# Designing a minibinder against LppU

The target is the putative lipoprotein LppU from Mycobacteroides, possibly a single domain of it: MPATGLSQQDSTDFSNIPGQFPSPASLTANGEREAPVGGCVNLSGPAVSAVLALVDCGSQQYTYRIVQRVNRSRECGDADRSYYRNSKESGQYTACLDLAWDKGSCLNLGNPVTKVACDDPNAPEKYKPIKVVLNTTTVDACANGGYPHPQRRFTVCTQRQP

The starting binder has 67 residues: MTRAELEALVARLREEALREIDEAERASGPDSSASFEFERPQLRDGRLILRVSSPAGRIELTAPVSQ

The two are predicted to dock like this:
């Protein structure tokens, strides 16, 4: 078989995914201080009263990255999650969030999402990041599925842990 | 079903979920916050299932995938 003409670029650098940040970075100045694009955050609380908090990018509490700030969740395209906020202090904005995959740790995809050891016996929905596949809209290059991003054209391959 | 047909179905279900989310945000009162998440699509008994976590709870959208 000849080498495929498909240009797939695999990476294990989950902190620098080409194309992860849409243009424009923001559609609103609202929330710029508390939810800056590129910020490392923790998302907690129930969906009806969610709490977004900036955290250090090296922190165990770093579970999402803000990739865009928009007005409404519908504008977040293929982001993994959105955080809608309306307050007197910040006005109305929505932070578009991608899961903060990290080499060497797992995410437990519960509510809230938490960073856990991949062998944590008390975490029932653990997923390990395997690789990022660029220039794709599907999970076809992922042996065990993952998170495709059809608009930004990258897929994070994951593997569920026992 | 072809890959392209499945992708189109997922996109349609996503658009329906986004309309429901938009309605929820418009119904939100002042001083509110919420988070929304699309679960990975599941295929069950010939139906594609897309679940969305929202302030209204878990919203489930389905569509047939067989001819």
């Amino acid at each position: 078989m000849p080498a495929t003409g498909l240009s797939q670029q695999d990476s294990t650098d989950f902190s620098n995914i080409p194309g992860q940040f849409p243009s424009p970075a923001s559609l609103t100045a609202n929330g710029e201080r508390e939810a800056p694009v590129g910020g490392c955050v923790n998302l907690s609380g129930p969906a009806v009263s969610a709490v977004l908090a900036l955290v250090d990018c090296g922190s165990q509490q770093y579970t999402y990255r803000i990739v865009q700030r928009v007005n409404r969740s519908r504008e977040c395209g293929d982001a993994d999650r959105s955080y809608y906020r309306n307050s007197k202090e910040s006005g109305q904005y929505t932070a578009c969030l991608d899961l903060a995959w990290d080499k060497g740790s797992c995410l437990n995809l519960g509510n809230p999402v938490t960073k856990v050891a991949c062998d944590d016996p008390n975490a029932p929905e653990k997923y390990k990041p395997i690789k990022v596949v660029l220039n794709t809209t599907t999970v076809d290059a992922c042996a065990n599925g993952g998170y495709p991003h059809p608009q930004r054209r990258f897929t994070v391959c994951t593997q569920r842990q026992p | 079903m072809t890959r392209a047909e499945l992708e189109a179905l997922v996109a349609r279900l996503r658009e329906e979920a986004l309309r429901e989310i938009d309605e929820a945000e418009r119904a939100s009162g002042p001083d509110s916050s919420a988070s929304f998440e699309f679960e990975r699509p599941q295929l069950r008994d010939g139906r594609l299932i897309l679940r969305v976590s929202s302030p209204a709870g878990r919203i489930e959208l389905t569509a047939p995938v067989s001819q």

The site centres on a target strand running from D80 to N86, which pairs with the binder's first strand. Beside it, the binder's first helix lies against target R72, S73 and R74. Target A47 to A50 and a patch around Y147 flank the site.

All structures and binding outcomes here are computed predictions, not measurements. Each step alters the baseline, the best design so far. Substituted residues always belong to the binder, and the partners they touch belong to the target.

## I21D and E25D

In the first helix, I21 only grazes target S73, while E25 hydrogen-bonds to S73 and rests against R72 and Y84. Does this variant gain or lose affinity?

It is predicted to lose affinity. D21 finds no stable partner, and D25 barely reaches R72 and Y84. The shorter acid probably cannot bridge to S73, though I21D may also contribute. The starting design remains the baseline.

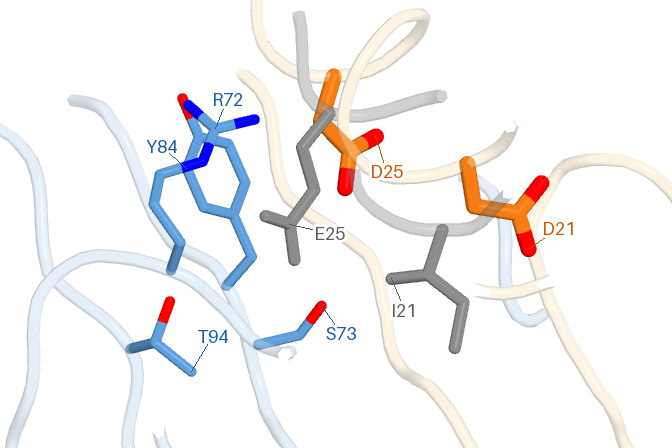
E25D and I21D near target R72, S73 and Y84, with old side chains gray, new ones orange and target residues blue. The close-ups each come from a single predicted structure, whose polar contacts are dashed; the text goes by what most predictions agree on, which may be fewer bonds.

## L18K and E37R

Helix residue L18 lies against target R74, and strand residue E37 forms a salt bridge with R81. Are these substitutions likely to strengthen binding?

No, they are predicted to be neutral and are not kept. K18 still leans on R74. R37 puts like charges together at R81 but hydrogen-bonds to the backbone of L109 and G110, which may compensate.

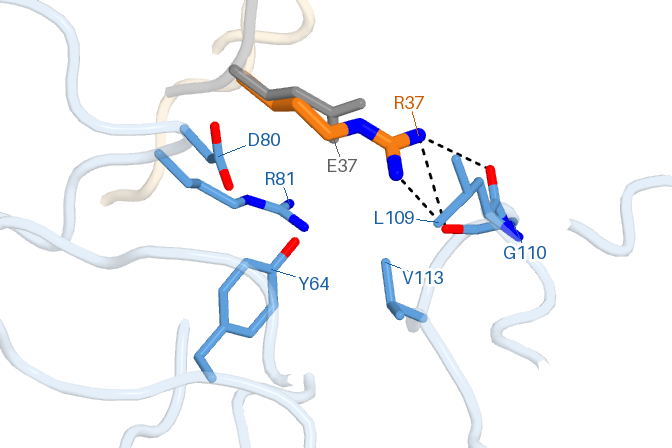
E37R with target R81, L109 and G110.

## R26E

R26, in the first helix, presses against the equally positive target R72. What does reversing its charge do to affinity?

Predicted affinity increases. E26 forms a salt bridge with R72, so the likely reason is that attraction replaces repulsion. R26E joins the baseline.

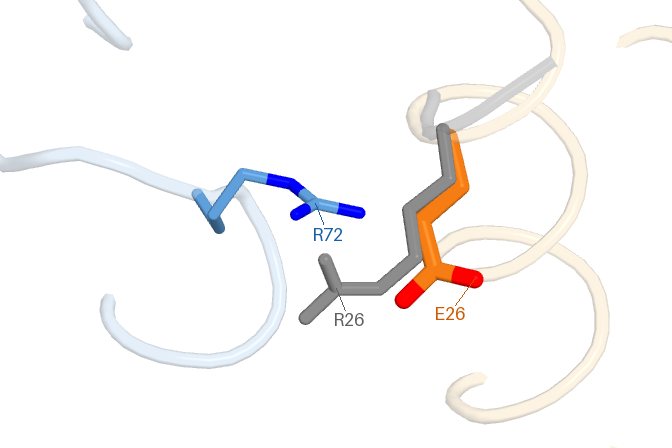
R26E beside target R72.

## I21P, A34I, F36S and P41M

I21 brushes target S73, strand residues A34 and F36 pair through their backbones with Y84 and S82, and loop residue P41 touches P148. Will these substitutions improve, impair or maintain binding?

They are predicted to impair it greatly and are dropped. The strand pairing survives and I34 adds contact with Y84, but binder D22 loses its salt bridge to R72. Proline may distort the helix, and removing the F36 ring may loosen the fold; neither is tested alone.

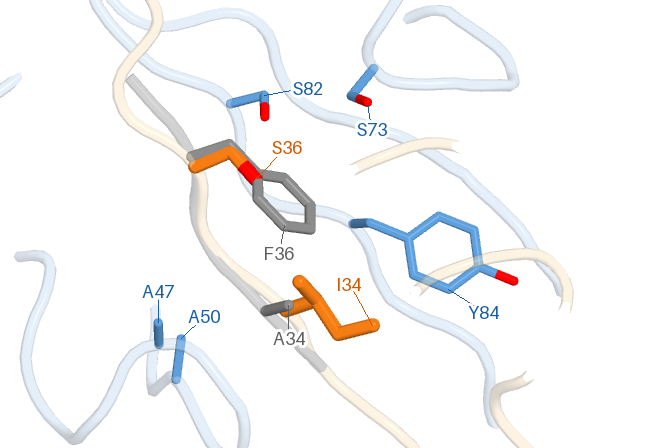
A34I and F36S near target A47, S82 and Y84.

## S32R, E37Y, F38N and Q42F

In the first strand, S32 makes backbone hydrogen bonds to target R85 and N86, E37 pairs with R81, and F38 skims D80. Q42, in the second strand, barely meets Y127. Is affinity gained or lost?

The prediction is a loss, so the baseline stands. R32 gives up the backbone bonds, Y37 touches R81 without a salt bridge, and N38 and F42 make only glancing contacts. Weaker strand pairing is one plausible cause.

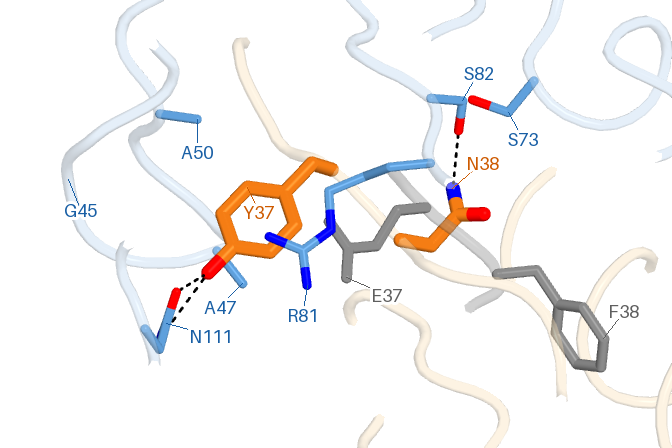
F38N and E37Y near target R81, S82 and N111, with the old binder laid onto the new pose.

## I49V

Binder I49, in the third strand, has no lasting contact with the target. Is valine likely to strengthen binding?

No, the modelled effect is neutral. V49 also stays clear of the target, and the fold seems to tolerate the smaller side chain. The baseline keeps I49.

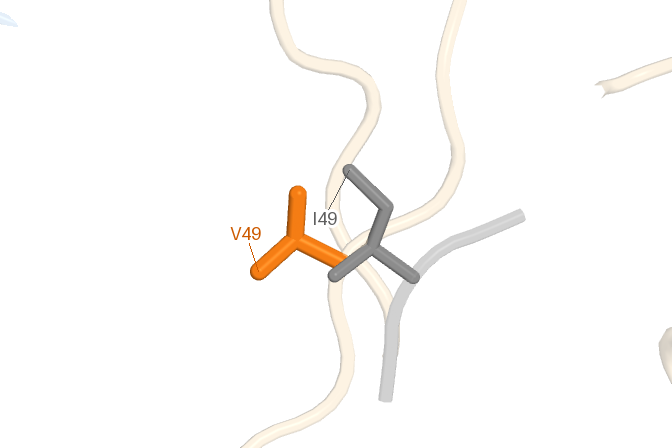
I49V, with no target residue close enough to draw.

## R3S, S32W, E37R and R40E

Helix residue R3 forms a salt bridge with target D140, S32 bonds to R85 and N86, and E37 pairs with R81. Loop residue R40 contacts D78, A79, Y147 and P148. How does affinity respond?

Predicted affinity decreases, and none is kept. S3 retains a hydrogen bond to D140, W32 meets Y84 but releases R85, R37 reaches L109, and E40 shifts toward G146 and T158. These contacts may not repay the lost salt bridges.

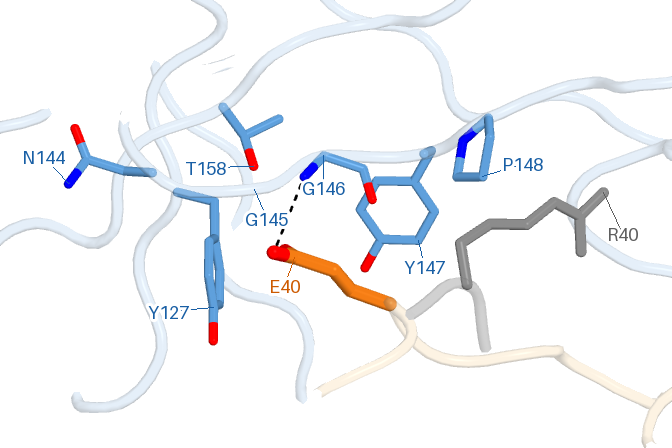
R40E near target G145, G146, Y147 and T158.

## I21V, E26R, S33H and E37F

I21 grazes target S73, while E26 and E37 form salt bridges with R72 and R81. Strand residue S33 bonds to the A50 backbone and touches Y83. Is binding improved, impaired or maintained?

It is predicted to be impaired, leaving the baseline unchanged. V21 changes little and H33 adds contact with R85, but both salt bridges vanish, with F37 merely resting on R81. R26 again faces positive charge, a likely contributor given the earlier result for R26E alone.

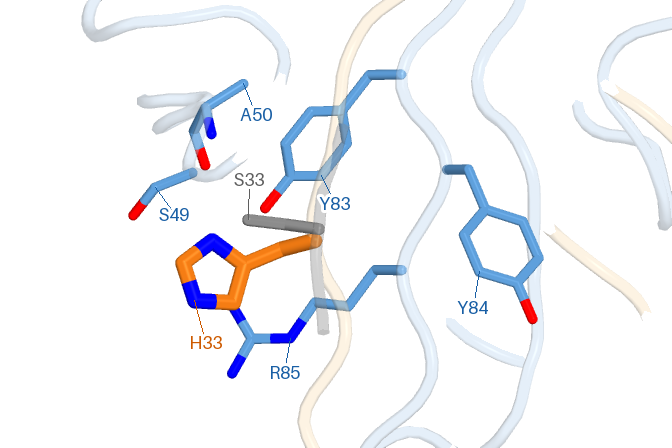
S33H with target A50, Y83 and R85.

## R19E, S28L, A34V and E37R

Helix residue R19 barely reaches target R74. Loop residue S28 hydrogen-bonds to Y84, A34 pairs with the Y84 backbone, and E37 forms its salt bridge with R81. Does the variant gain or lose affinity?

It is predicted to gain, and all four substitutions enter the baseline. L28 and V34 both nestle against Y84, and V34 also reaches V48. R37 bonds to N111, while E19 remains peripheral. Nonpolar cover for the tyrosine is a plausible explanation, but no substitution is isolated.

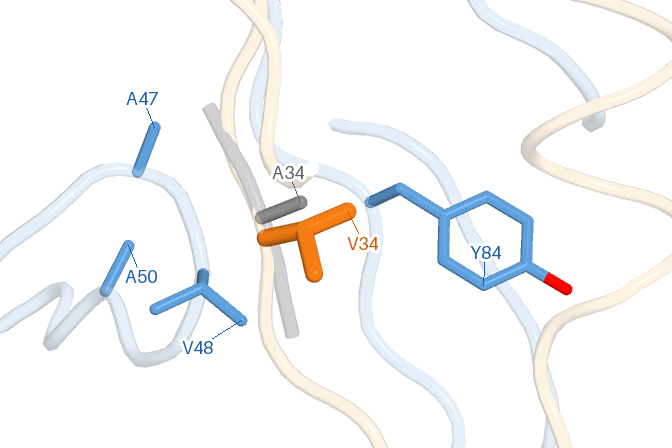
A34V with target V48 and Y84.

## E15A, L18Q, E26A and R37F

Along the helix, E15 forms a salt bridge with target R74, L18 lies against it, and E26 now only grazes R72. R37 contacts R81 and N111. Is this combination likely to strengthen binding?

No, it is predicted to weaken binding sharply and is discarded. Both alanines lose touch with the target. Q18 adds a hydrogen bond to S73, and F37 retains R81 but not N111. Binder R14 and D22 also lose contacts, suggesting that the helix loosens without its acids.

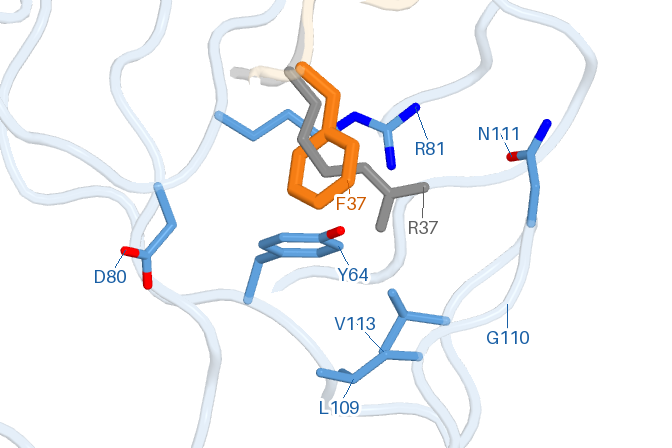
R37F near target R81, G110 and N111.

## S33A and R40P

S33 hydrogen-bonds to target A50 and Y83 and touches R85, while R40 rests on Y147. What is the effect on affinity?

Predicted affinity increases, and both substitutions are carried forward. A33 keeps the backbone bond to A50 and fits against Y83 and R85, and P40 stays on Y147. Binder F38 gains a backbone hydrogen bond with D80, extending the strand pairing. Proline may steady the neighbouring loop, though either substitution could be responsible.

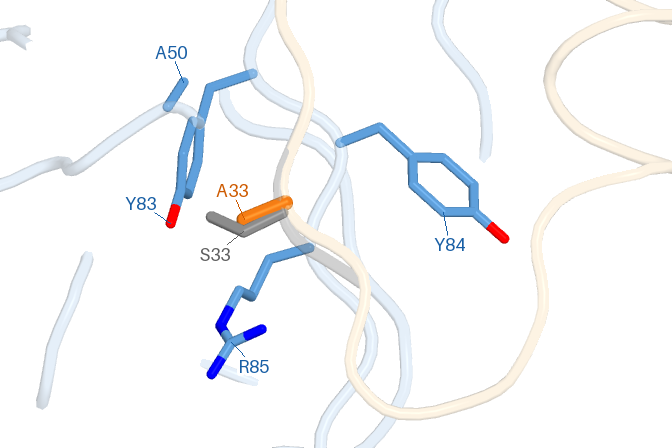
S33A with target A50, Y83 and R85.

## E25D

E25 now forms a salt bridge with target R72, hydrogen-bonds to the side chain and backbone of S73, and touches Y84. Does aspartate improve, impair or maintain binding?

It is predicted to impair binding severely. D25 keeps only the Y84 contact, and the bond from binder F38 to D80 also goes. The charge is unchanged, so reach probably matters. E25 stays.

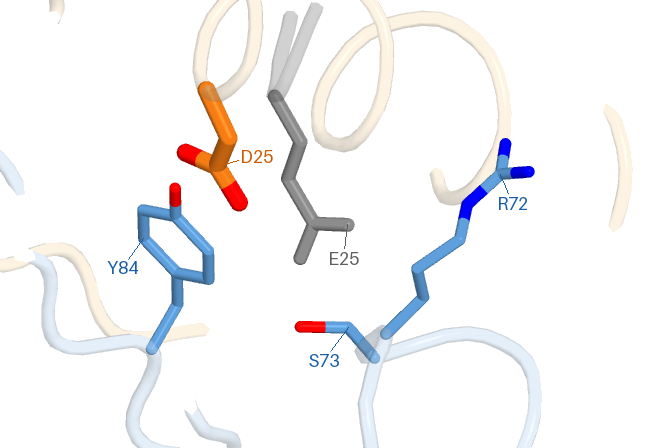
E25D with target R72, S73 and Y84.

## R14Q

R14, in the first helix, hydrogen-bonds to the backbone of target G77. Does glutamine gain or lose affinity?

Neither; predicted affinity is conserved. Q14 has no steady partner, so the G77 bond appears dispensable, although added contacts from binder F38 may offset its loss. The baseline retains R14.

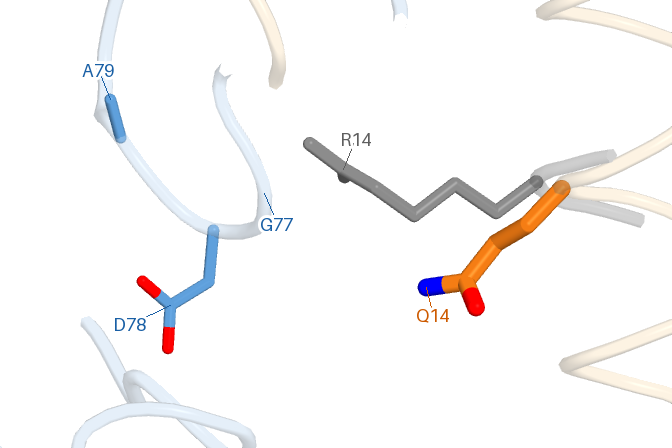
R14Q near target G77, D78 and A79.

## V34A, R37E, F38Y and P40R

V34 sits against target V48 and Y84, R37 contacts R81 and G110, F38 pairs with the D80 backbone, and P40 lies on Y147. Are these substitutions likely to strengthen binding?

No, weaker binding is predicted, and they are set aside. E37 restores the R81 salt bridge and R40 bonds to G146, but A34 loses its side-chain packing and Y38 loses the D80 pairing. Those losses may outweigh the gains.

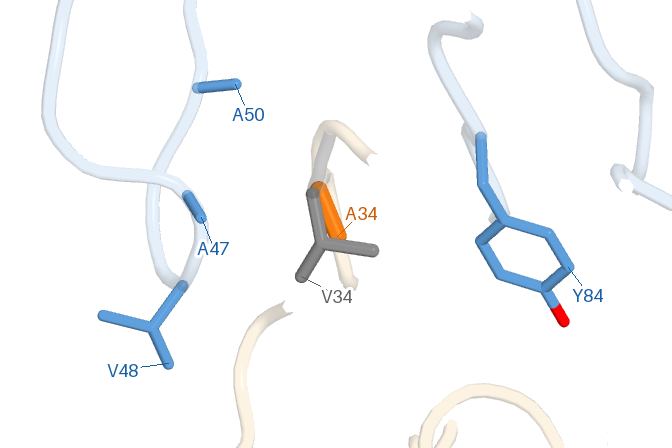
V34A with target V48 and Y84.

## F38D

F38, toward the end of the first strand, shares a backbone hydrogen bond with target D80. How does aspartate here affect affinity?

Predicted affinity falls steeply, so F38 stays. D38 scarcely touches D80, and the salt bridge from binder D31 to R85 disappears too. Aspartate is a poor strand former and brings negative charge near another acid, either of which could disturb the pairing.

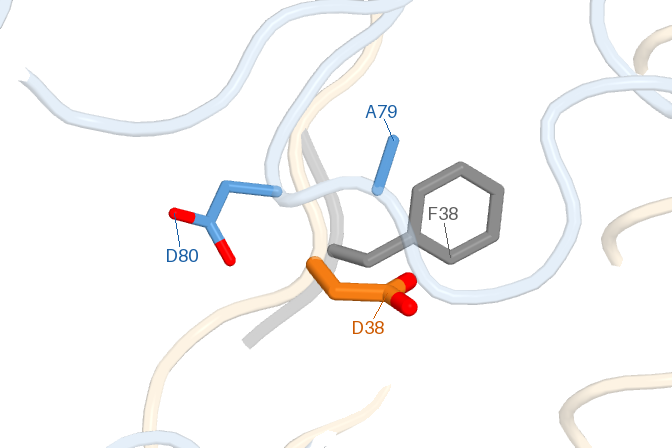
F38D beside target A79 and D80.

## E15D and E19N

E15 forms a salt bridge with target R74, which E19, a helical turn away, only brushes. Do these substitutions improve, impair or maintain binding?

They are predicted to maintain it and are not adopted. D15 preserves the salt bridge and N19 hydrogen-bonds to R74. The flexible arginine can apparently accommodate a shorter acid.

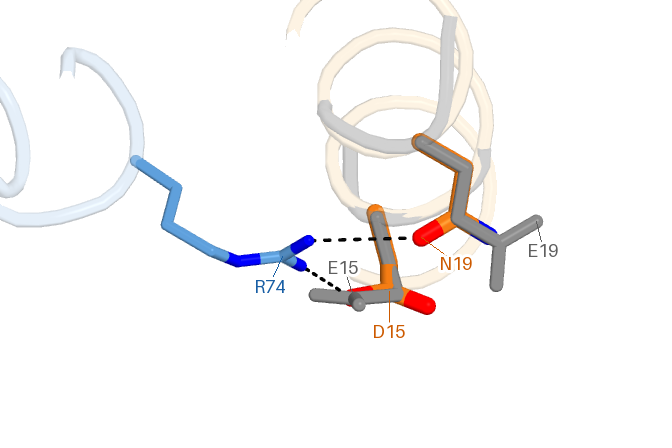
E15D and E19N with target R74.

## E7Y

E7, early in the first helix, hydrogen-bonds to target T137. Is affinity gained or lost with tyrosine?

The model predicts a loss, and E7 remains. Y7 touches T138 and bonds to V139 and D140, so its local contacts do not explain the result. The bond from binder F38 to D80 disappears, perhaps because the ring shifts the binder.

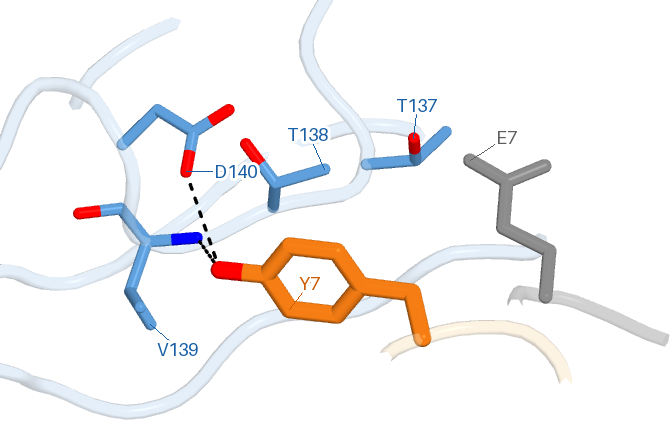
E7Y near target T137, T138, V139 and D140.

## E25H

E25 engages target R72 through charge, S73 through hydrogen bonds and Y84 through packing. Is histidine likely to strengthen binding?

No, binding is predicted to be much weaker, and the baseline holds. Like aspartate, H25 retains only Y84. The position seems to need both glutamate's length and its carboxylate.

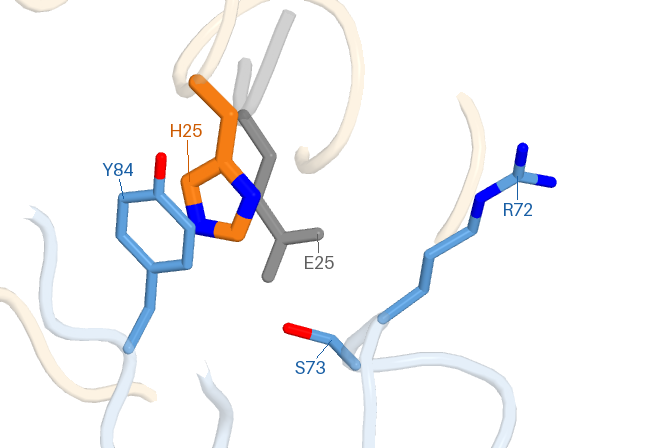
E25H with target R72, S73 and Y84.

## G29A

G29, in the loop before the first strand, lightly touches target N86. What does an added methyl group do to affinity?

There is no discernible predicted effect. A29 touches N86 just as lightly, suggesting that the loop has room for it. The baseline keeps G29.

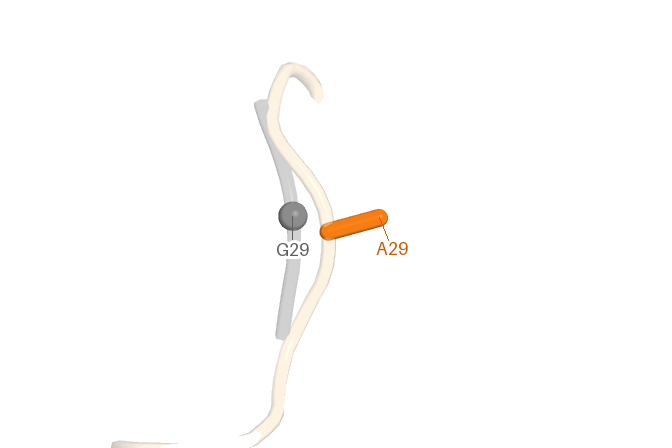
G29A, with no target residue close enough to draw.

## The resulting design

The best design carries R19E, R26E, S28L, S33A, A34V, E37R and R40P. Its modelled interface is confident, and it is predicted to bind far better than the start.

Its sequence is: MTRAELEALVARLREEALEEIDEAEEALGPDSAVSFRFEPPQLRDGRLILRVSSPAGRIELTAPVSQ

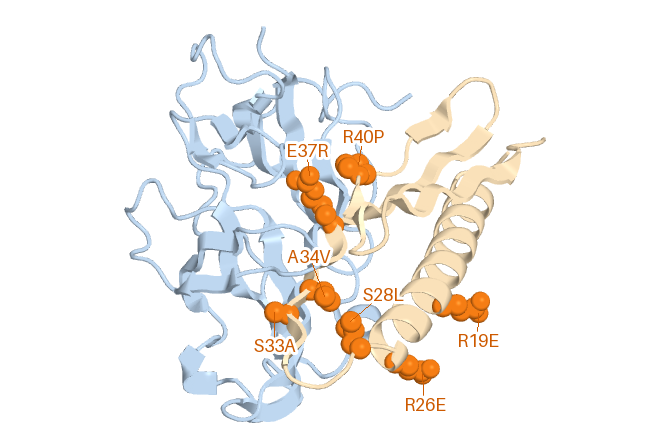
The whole final complex, with the target pale blue, the binder pale orange and side chains that differ from the start as orange spheres.

## What the target wants

The predictions favor a binder strand, residues 31 to 38, paired along target D80 to N86. It works with alanine at 33, valine at 34 and phenylalanine at 38, followed by proline at 40. Binder L28 and V34 give target Y84 nonpolar cover. Apart from F38, these choices are tested only in combinations, and position 37 shows no clear charge preference.

They also favor an acidic helix face against target R72 and R74. Glutamate at binder position 25 is the clearest requirement, supported by D22 and an acid at 15. Glutamate beats arginine at 26.

The changes to avoid are aspartate or histidine at 25, positive charge at 26, aspartate at 38, tyrosine at 7 and probably proline within the helix. Binder positions 14, 29 and 49 tolerate the modest substitutions tried, with no predicted gain.